Interviewer: How does a small helical binder grip a surface where greasy methionines and leucines lie beside charged arginines and exposed loop backbone?

Designer: That is the problem posed by this site on a HigA family addiction module antidote protein from a Rhodospirillales bacterium. Every structure and binding effect here is computed, not measured.

Interviewer: The target sequence is: MSRKSRRPTPPGIMLRDMYLKPRRITVTAFAAAVGCSRKHMSDIINDRARLDAVLAARIARVLGTSTVLWLNLQAGLDAFDGEQAIKRWKPSVTFGADGKKALVK

The starting binder, an 89-residue miniprotein, is: MSEELRELKKILKDLKKAYDEMTKSFFKIQKRVMALSIEAEKTNPKLAKRLHKLLEILIQANLEGQKSLNDQIDEVEELIEIVEEEEAQ

Modelled complex:
Amino acid sequence: MSRKSRRPTPPGIMLRDMYLKPRRITVTAFAAAVGCSRKHMSDIINDRARLDAVLAARIARVLGTSTVLWLNLQAGLDAFDGEQAIKRWKPSVTFGADGKKALVK
Amino acid sequence: MSEELRELKKILKDLKKAYDEMTKSFFKIQKRVMALSIEAEKTNPKLAKRLHKLLEILIQANLEGQKSLNDQIDEVEELIEIVEEEEAQ
């Protein structure tokens, strides 16, 4: 697994280990069921591609889950990765609740 | 190293361990629930449907826990940086 320490579980890992492997569903068969290429499904499973909302909805329908389950997993990952990417970035300006901007030191 | 810095680093280490242990524990529970739902599908489909719902709840709960622990880790990391900067001056 090539995940960073403390990175949330990606949706592809949850899909593979919790839904596909226990039911012995192959990546090829699942990709066909949701209407995407095997390569794209493999990229989702191996955390090389983001899971978009349309594919998340198809996954949900095929597996009988909610759509939001998959979207929340992806959002958690996006939030973590985004915060890591801007770890050393500082805004020069912020805005308070009254709409007034404040300089950041 | 100051006492404050030493204690903050211990807290950070413990929070990271808590994250890993929670993630492992939830994954183990989730696997058990999925296995049970597969067995129940054959003889008790109403139970199987309820177990699928439970599985989603568990997955969501772990995700929320991961976010919460990461927020705690981030806050402690920021506190460590503040103390280190103050001690370097």
């Amino acid at each position: 697994m090539s995940r960073k320490s403390r990175r949330p579980t990606p949706p592809g890992i949850m899909l593979r280990d919790m839904y596909l492997k226990p039911r012995r569903i192959t990546v090829t068969a699942f990709a066909a069921a949701v209407g995407c290429s095997r390569k794209h499904m493999s990229d989702i499973i191996n955390d090389r591609a983001r899971l978009d909302a349309v594919l998340a909805a198809r996954i949900a329908r095929v597996l009988g889950t909610s759509t939001v389950l998959w979207l929340n997993l992806q959002a958690g990952l996006d939030a973590f990765d985004g915060e890591q990417a801007i770890k050393r970035w500082k805004p020069s300006v912020t805005f308070g609740a009254d709409g007034k901007k404040a300089l950041v030191k | 190293m100051s006492e404050e810095l030493r204690e903050l680093k211990k807290i950070l280490k413990d929070l990271k361990k808590a994250y890993d242990e929670m993630t492992k524990s939830f994954f183990k529970i989730q696997k058990r629930v999925m296995a049970l739902s597969i067995e129940a599908e054959k003889t008790n489909p109403k139970l199987a449907k309820r177990l699928h719902k439970l599985l989603e709840i568990l997955i969501q709960a772990n995700l929320e826990g991961q976010k919460s622990l990461n927020d705690q880790i981030d806050e402690v990391e920021e506190l460590i940086e503040i103390v280190e900067e103050e001690e370097a001056q």

Each mutant carries one edit to the running best binder. How is binding affected by methionine 34 to phenylalanine?

Designer: Negatively, and the predicted loss is large. Met34, on the binder's first helix, rests against the target's Tyr19 and Pro22. The mutant has no reliable docked structure, so I can only infer that a rigid ring fits badly where a flexible chain can bend.

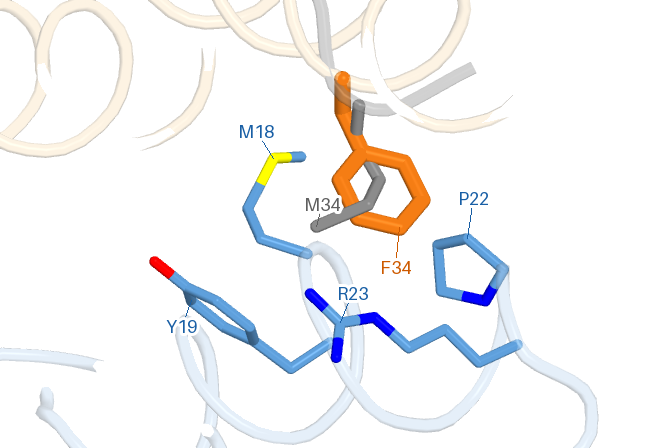
Methionine 34 to phenylalanine near the target's Met18, Tyr19, Pro22 and Arg23, with the old side chain gray, the new one orange and target residues blue. In every panel, a dashed line is a polar contact in that particular model; the text counts only contacts that most of the models share.

Interviewer: Tell me whether isoleucine 38 to valine affects binding.

Designer: It seems to: predicted binding weakens. Ile38, a turn further along, lies against the target's Pro22 and Arg23. The mutant's placement is uncertain, but valine, a carbon shorter, may not reach that loop as well.

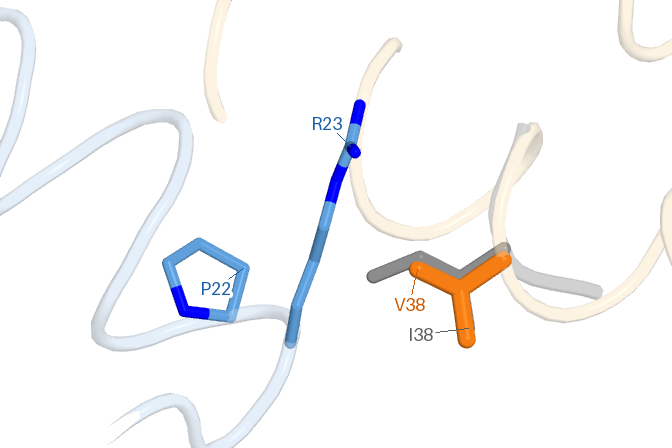
Isoleucine 38 to valine, beside the target's Pro22 and Arg23.

Interviewer: Choose one label for glutamine 30 to arginine: beneficial, detrimental or neutral.

Designer: Detrimental, by prediction. Gln30, on the first helix, touches the target's Met18. No dependable complex emerges with arginine, whose charge may be unwelcome against that nonpolar side chain.

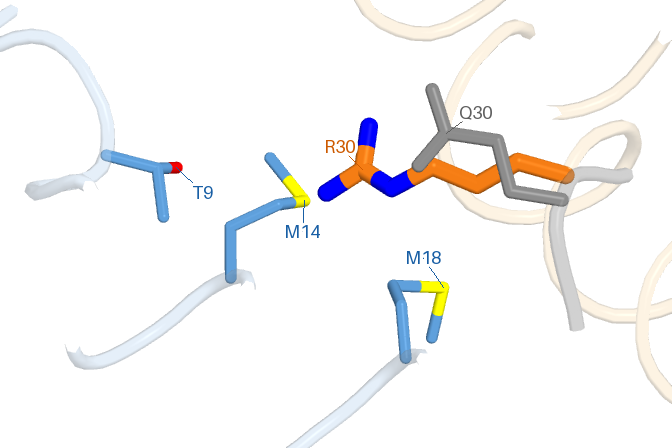
Glutamine 30 to arginine, with the target's Thr9, Met14 and Met18.

Interviewer: What's the verdict on isoleucine 59 to leucine?

Designer: Unfavourable, with much weaker predicted binding. Ile59, on the second helix, nestles among the target's Met14, Tyr19, Leu69 and Leu73, while the mutant can't be placed with confidence. Leucine is the same size but branches further from the backbone, which suggests that shape matters in this hydrophobic cluster.

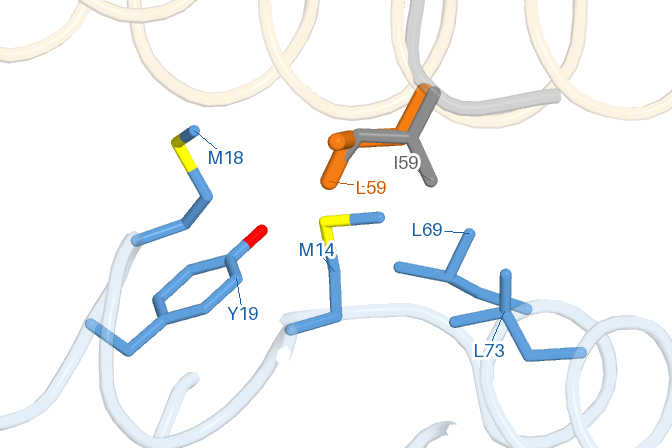
Isoleucine 59 to leucine, among the target's Met14, Tyr19, Leu69 and Leu73.

Interviewer: Is leucine 63 to proline worth synthesizing if I want tighter binding?

Designer: No, it is predicted to bind worse. Leu63 leans on the target's Asn72, and the mutant's docking is unresolved. Proline lacks the backbone NH that a helix needs, so it probably distorts the second helix.

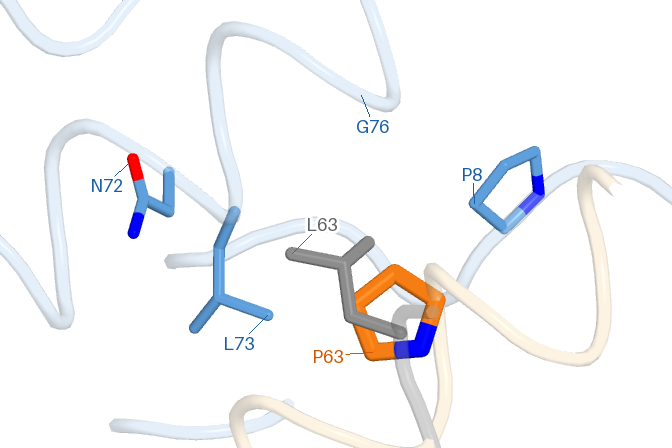
Leucine 63 to proline, near the target's Asn72, Leu73 and Gly76.

Interviewer: Does tyrosine 19 to arginine help or hurt?

Designer: It hurts badly in the model. The binder's Tyr19, on the first helix, lies along the target's Arg6 and hydrogen bonds to the backbone of Arg6 and Arg7. The mutant finds no convincing position. Trading an aromatic ring for a positive charge beside those arginines plausibly causes repulsion.

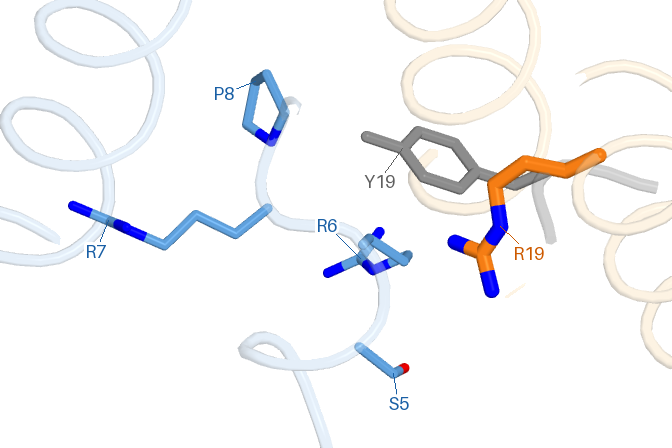
Tyrosine 19 to arginine, alongside the target's Ser5, Arg6, Arg7 and Pro8.

Interviewer: How about leucine 55 to lysine: how is binding affected?

Designer: Very negatively, the prediction says. Leu55, on the second helix, covers the target's Met18 and Tyr19. There is no trustworthy structure for lysine, but burying its charge against that nonpolar patch would be costly.

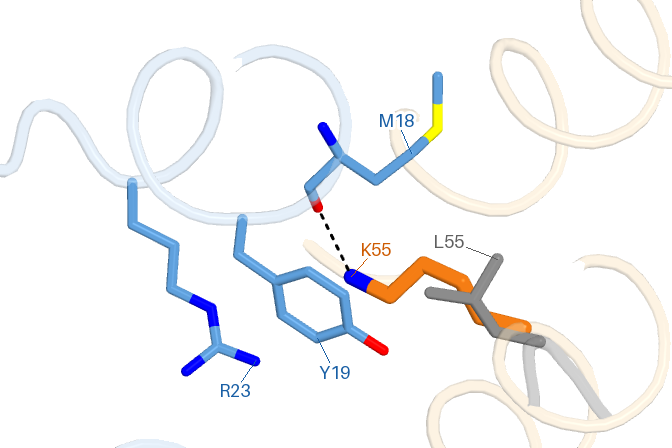
Leucine 55 to lysine, with the target's Met18, Tyr19 and Arg23.

Interviewer: Tell me whether asparagine 62 to phenylalanine makes a difference.

Designer: It seems to: predicted binding weakens sharply. Asn62, on the second helix, only grazes the target's Thr9, and the mutant's arrangement is unclear. That faint contact doesn't explain the loss, though there may be no room for a ring.

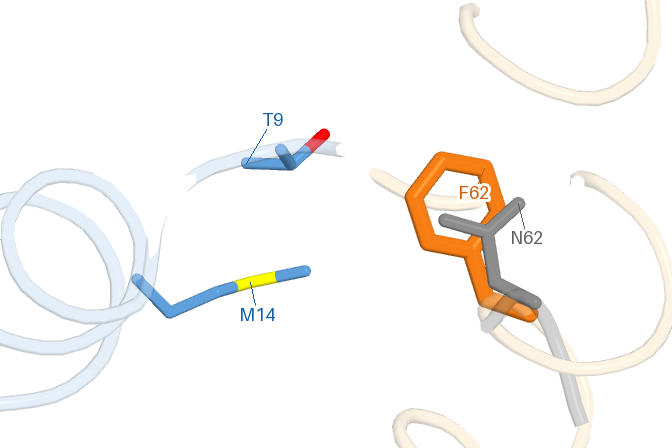
Asparagine 62 to phenylalanine, near the target's Thr9 and Met14.

Interviewer: Which label fits glutamate 56 to lysine?

Designer: Detrimental, and strongly so in the prediction. Glu56, on the second helix, sits against the target's Thr65 and Leu69 and hydrogen bonds to both the backbone and side chain of Ser66. Lysine gives no settled complex. It cannot accept hydrogen bonds as a carboxylate does, so that anchor is presumably gone.

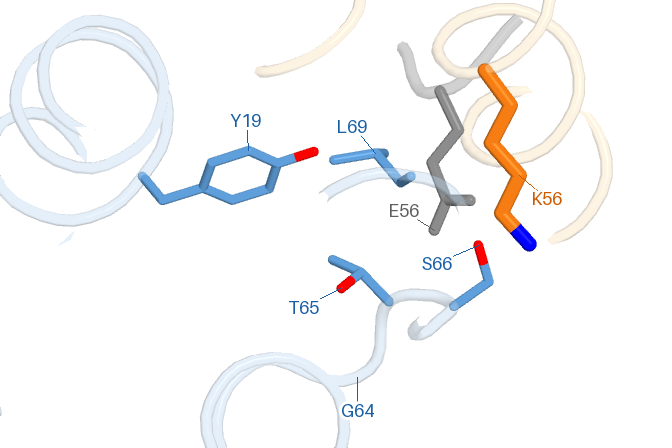
Glutamate 56 to lysine, facing the target's Thr65, Ser66 and Leu69.

Interviewer: What's the verdict on methionine 34 to arginine?

Designer: Favourable: predicted binding improves, and this becomes the running best. Arg34 keeps methionine's contacts with the target's Tyr19 and Pro22, and now touches Met18 and hydrogen bonds to its backbone. Unlike phenylalanine, it offers a flexible stem with a donor tip, which apparently outweighs the like charge of the target's nearby Arg23.

Elsewhere, the binder's Phe27 reaches the target's Ile13 and its Gln66 hydrogen bonds to Thr9, while its Leu55 and Ile59 lose touch with the target's Met18 and Tyr19, respectively.

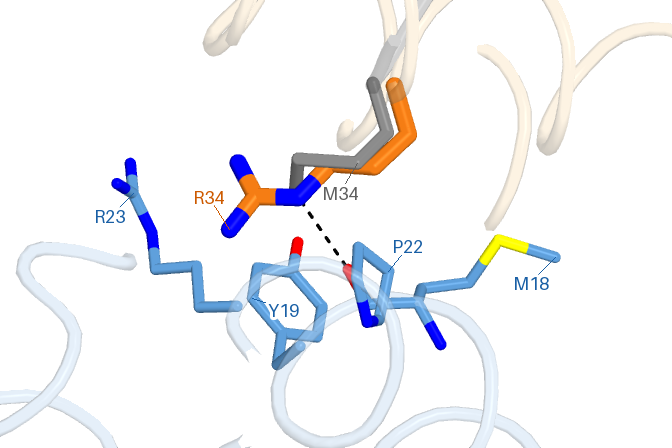
Methionine 34 to arginine, with the target's Met18, Tyr19, Pro22 and Arg23.

Interviewer: With Arg34 in place, is glutamate 56 to alanine worth making?

Designer: No, it is expected to bind far worse, and its docking is uncertain. A methyl group cannot make glutamate's hydrogen bonds to the target's Ser66. Since alanine adds no opposing charge, losing the carboxylate may be enough to explain both this result and lysine's.

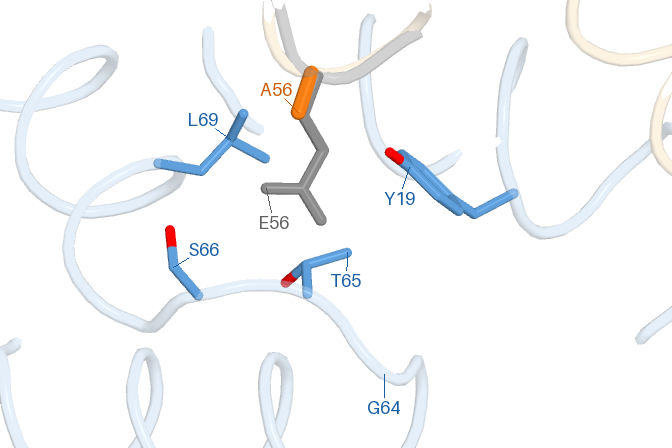
Glutamate 56 to alanine, opposite the target's Thr65, Ser66 and Leu69.

Interviewer: Does phenylalanine 27 to asparagine help or hurt?

Designer: It hurts predicted binding. Phe27, on the first helix, spreads across the target's Ile13, Met14, Asp17 and Met18. The mutant has no clear binding mode, and a small polar amide probably can't cover that mostly greasy surface.

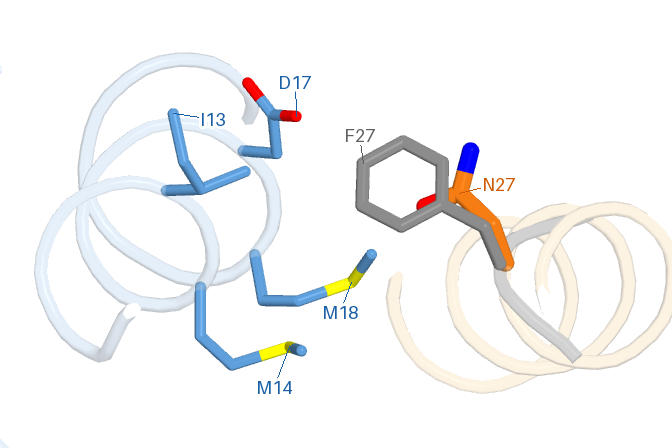
Phenylalanine 27 to asparagine, against the target's Ile13, Met14, Asp17 and Met18.

Interviewer: How does binding respond to isoleucine 38 to methionine?

Designer: Negatively, in the model. Met38 still meets the target's Pro22 and Arg23, although the binder's distant Tyr19 loses a contact with the target's Ser5. The contacts offer little explanation; perhaps isoleucine's stiffer, branched shape fits better.

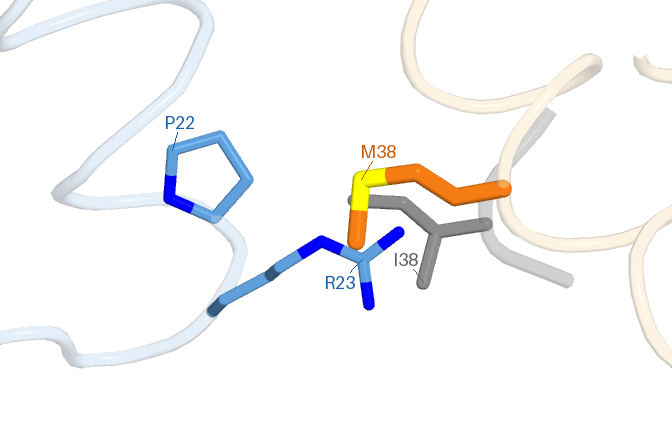
Isoleucine 38 to methionine, next to the target's Pro22 and Arg23.

Interviewer: Tell me whether isoleucine 38 to glycine affects binding.

Designer: It seems to: predicted binding drops steeply, with no credible docked structure. Glycine leaves no side chain to meet the target's Pro22 and Arg23, and it tends to loosen helices. Both could explain why it costs more than valine or methionine.

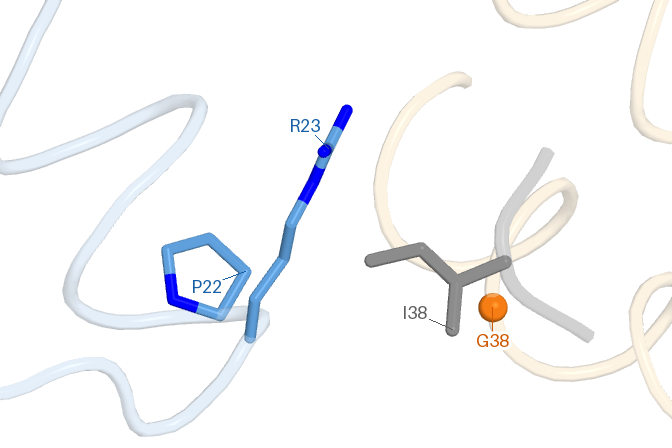
Isoleucine 38 to glycine, by the target's Pro22 and Arg23.

Interviewer: Beneficial, detrimental or neutral: tyrosine 19 to tryptophan?

Designer: Beneficial, by prediction, so it joins Arg34 in the running best. Tyrosine's backbone hydrogen bonds and its contact with the target's Ser5 go, but Trp19 lies against both Arg6 and Arg7. The binder's Leu55 also regains the target's Met18. I infer that a broad aromatic face suits these arginines better than a smaller ring or another positive charge.

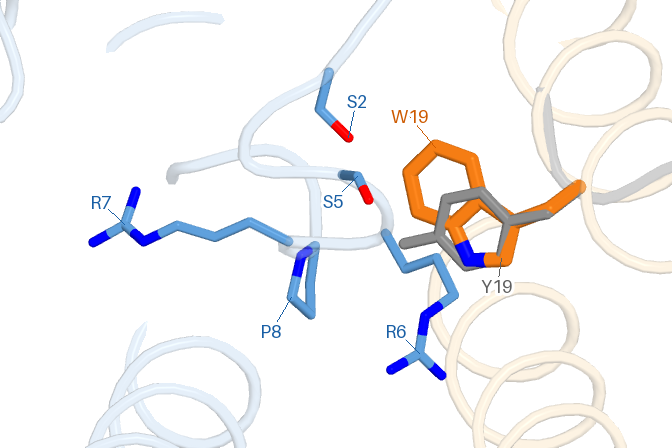
Tyrosine 19 to tryptophan, alongside the target's Ser5, Arg6, Arg7 and Pro8.

Interviewer: And the verdict on glutamine 30 to methionine?

Designer: Favourable: computed binding improves, and the running best now carries Met30 too. Where glutamine touches only the target's Met18, methionine also reaches Met14. A flexible nonpolar chain likely matches these methionines better than an amide or arginine's charge.

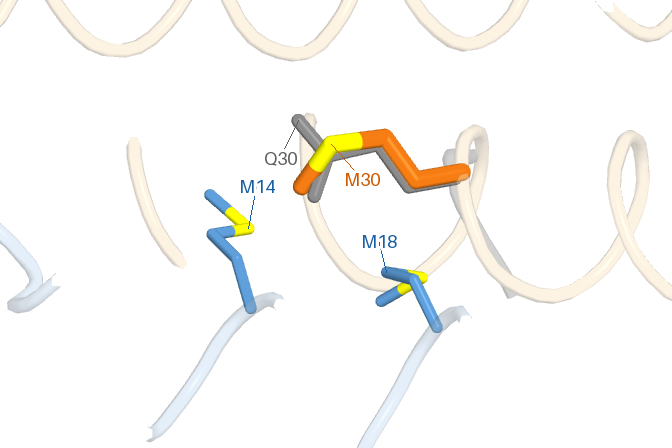
Glutamine 30 to methionine, with the target's Met14 and Met18.

Interviewer: Is histidine 52 to tryptophan worth synthesizing?

Designer: No, the model expects it to bind worse. His52, on the second helix, just brushes the target's Arg23, whereas Trp52 presses against its Tyr19 and Arg23. But the binder's Arg34 loses the target's Tyr19 and shifts its backbone hydrogen bond from Met18 to Asp17, and the binder's Lys31 leaves Met18. The bulky ring may disturb more than it adds.

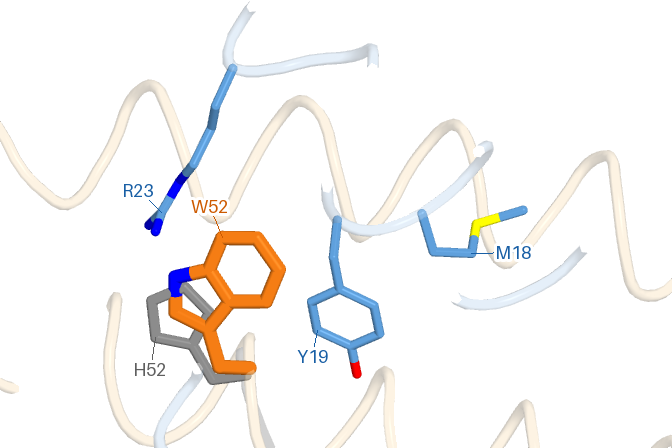
Histidine 52 to tryptophan, near the target's Met18, Tyr19 and Arg23.

Interviewer: Does glutamate 41 to lysine help or hurt?

Designer: It hurts, according to the prediction. Glu41, on the first helix, forms a salt bridge with the target's Arg23, while Lys41 makes no lasting contact. Other contacts shift, with the binder's Ile59 gaining the target's Met18 and its Arg34 losing the target's Tyr19, but the broken charge pair is the likeliest cause.

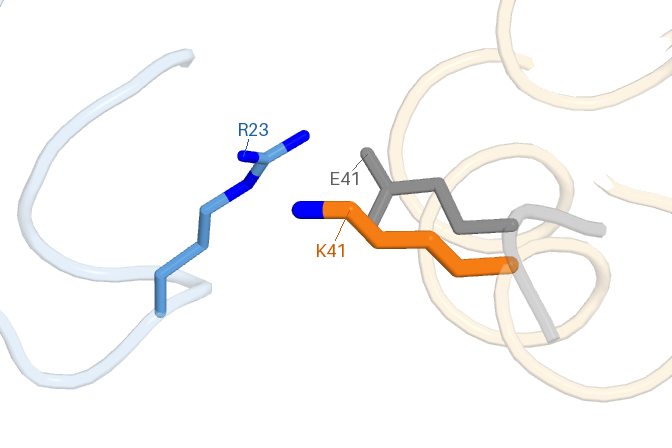
Glutamate 41 to lysine, with the target's Arg23.

Interviewer: Which design comes out best overall?

Designer: The one combining methionine 34 to arginine, tyrosine 19 to tryptophan and glutamine 30 to methionine. It is predicted to bind far better than the start, with a confidently modelled interface.

Its sequence is: MSEELRELKKILKDLKKAWDEMTKSFFKIMKRVRALSIEAEKTNPKLAKRLHKLLEILIQANLEGQKSLNDQIDEVEELIEIVEEEEAQ

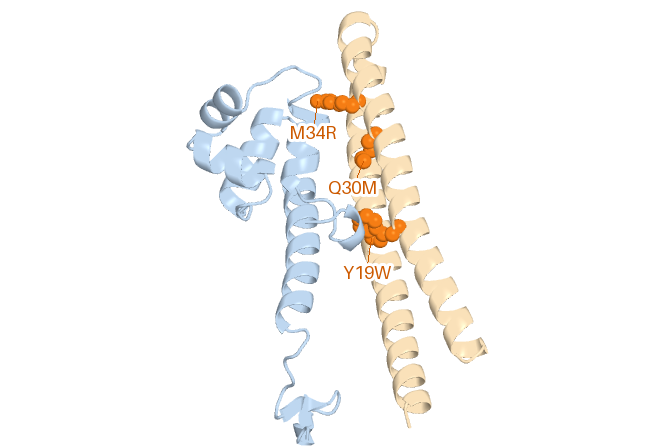
The whole final complex, with the target pale blue, the binder pale orange and the side chains that differ from the start as orange spheres.

Interviewer: So what does this target want from a binder?

Designer: The predictions favour a well-fitted nonpolar centre: the binder's Phe27, Met30, Leu55 and Ile59 over the patch around the target's Met14, Met18 and Tyr19, with Ile38 against its Pro22 and Arg23.

Around that, they favour a broad aromatic at binder position 19 for the target's Arg6 and Arg7, a flexible hydrogen bond donor at 34 for its Met18 backbone, and carboxylates at 56 and 41 for its Ser66 and Arg23. The binder's Asn70, Asp74 and Glu77 also engage the target's Arg6, though no mutant tests them.

They argue against positive charge at binder positions 19, 30, 41, 55 and 56, bulky rings at 34, 52 and 62, a small polar residue at 27, and proline or glycine within the contacting helices. At 38 and 59, even close relatives of isoleucine are predicted to weaken binding.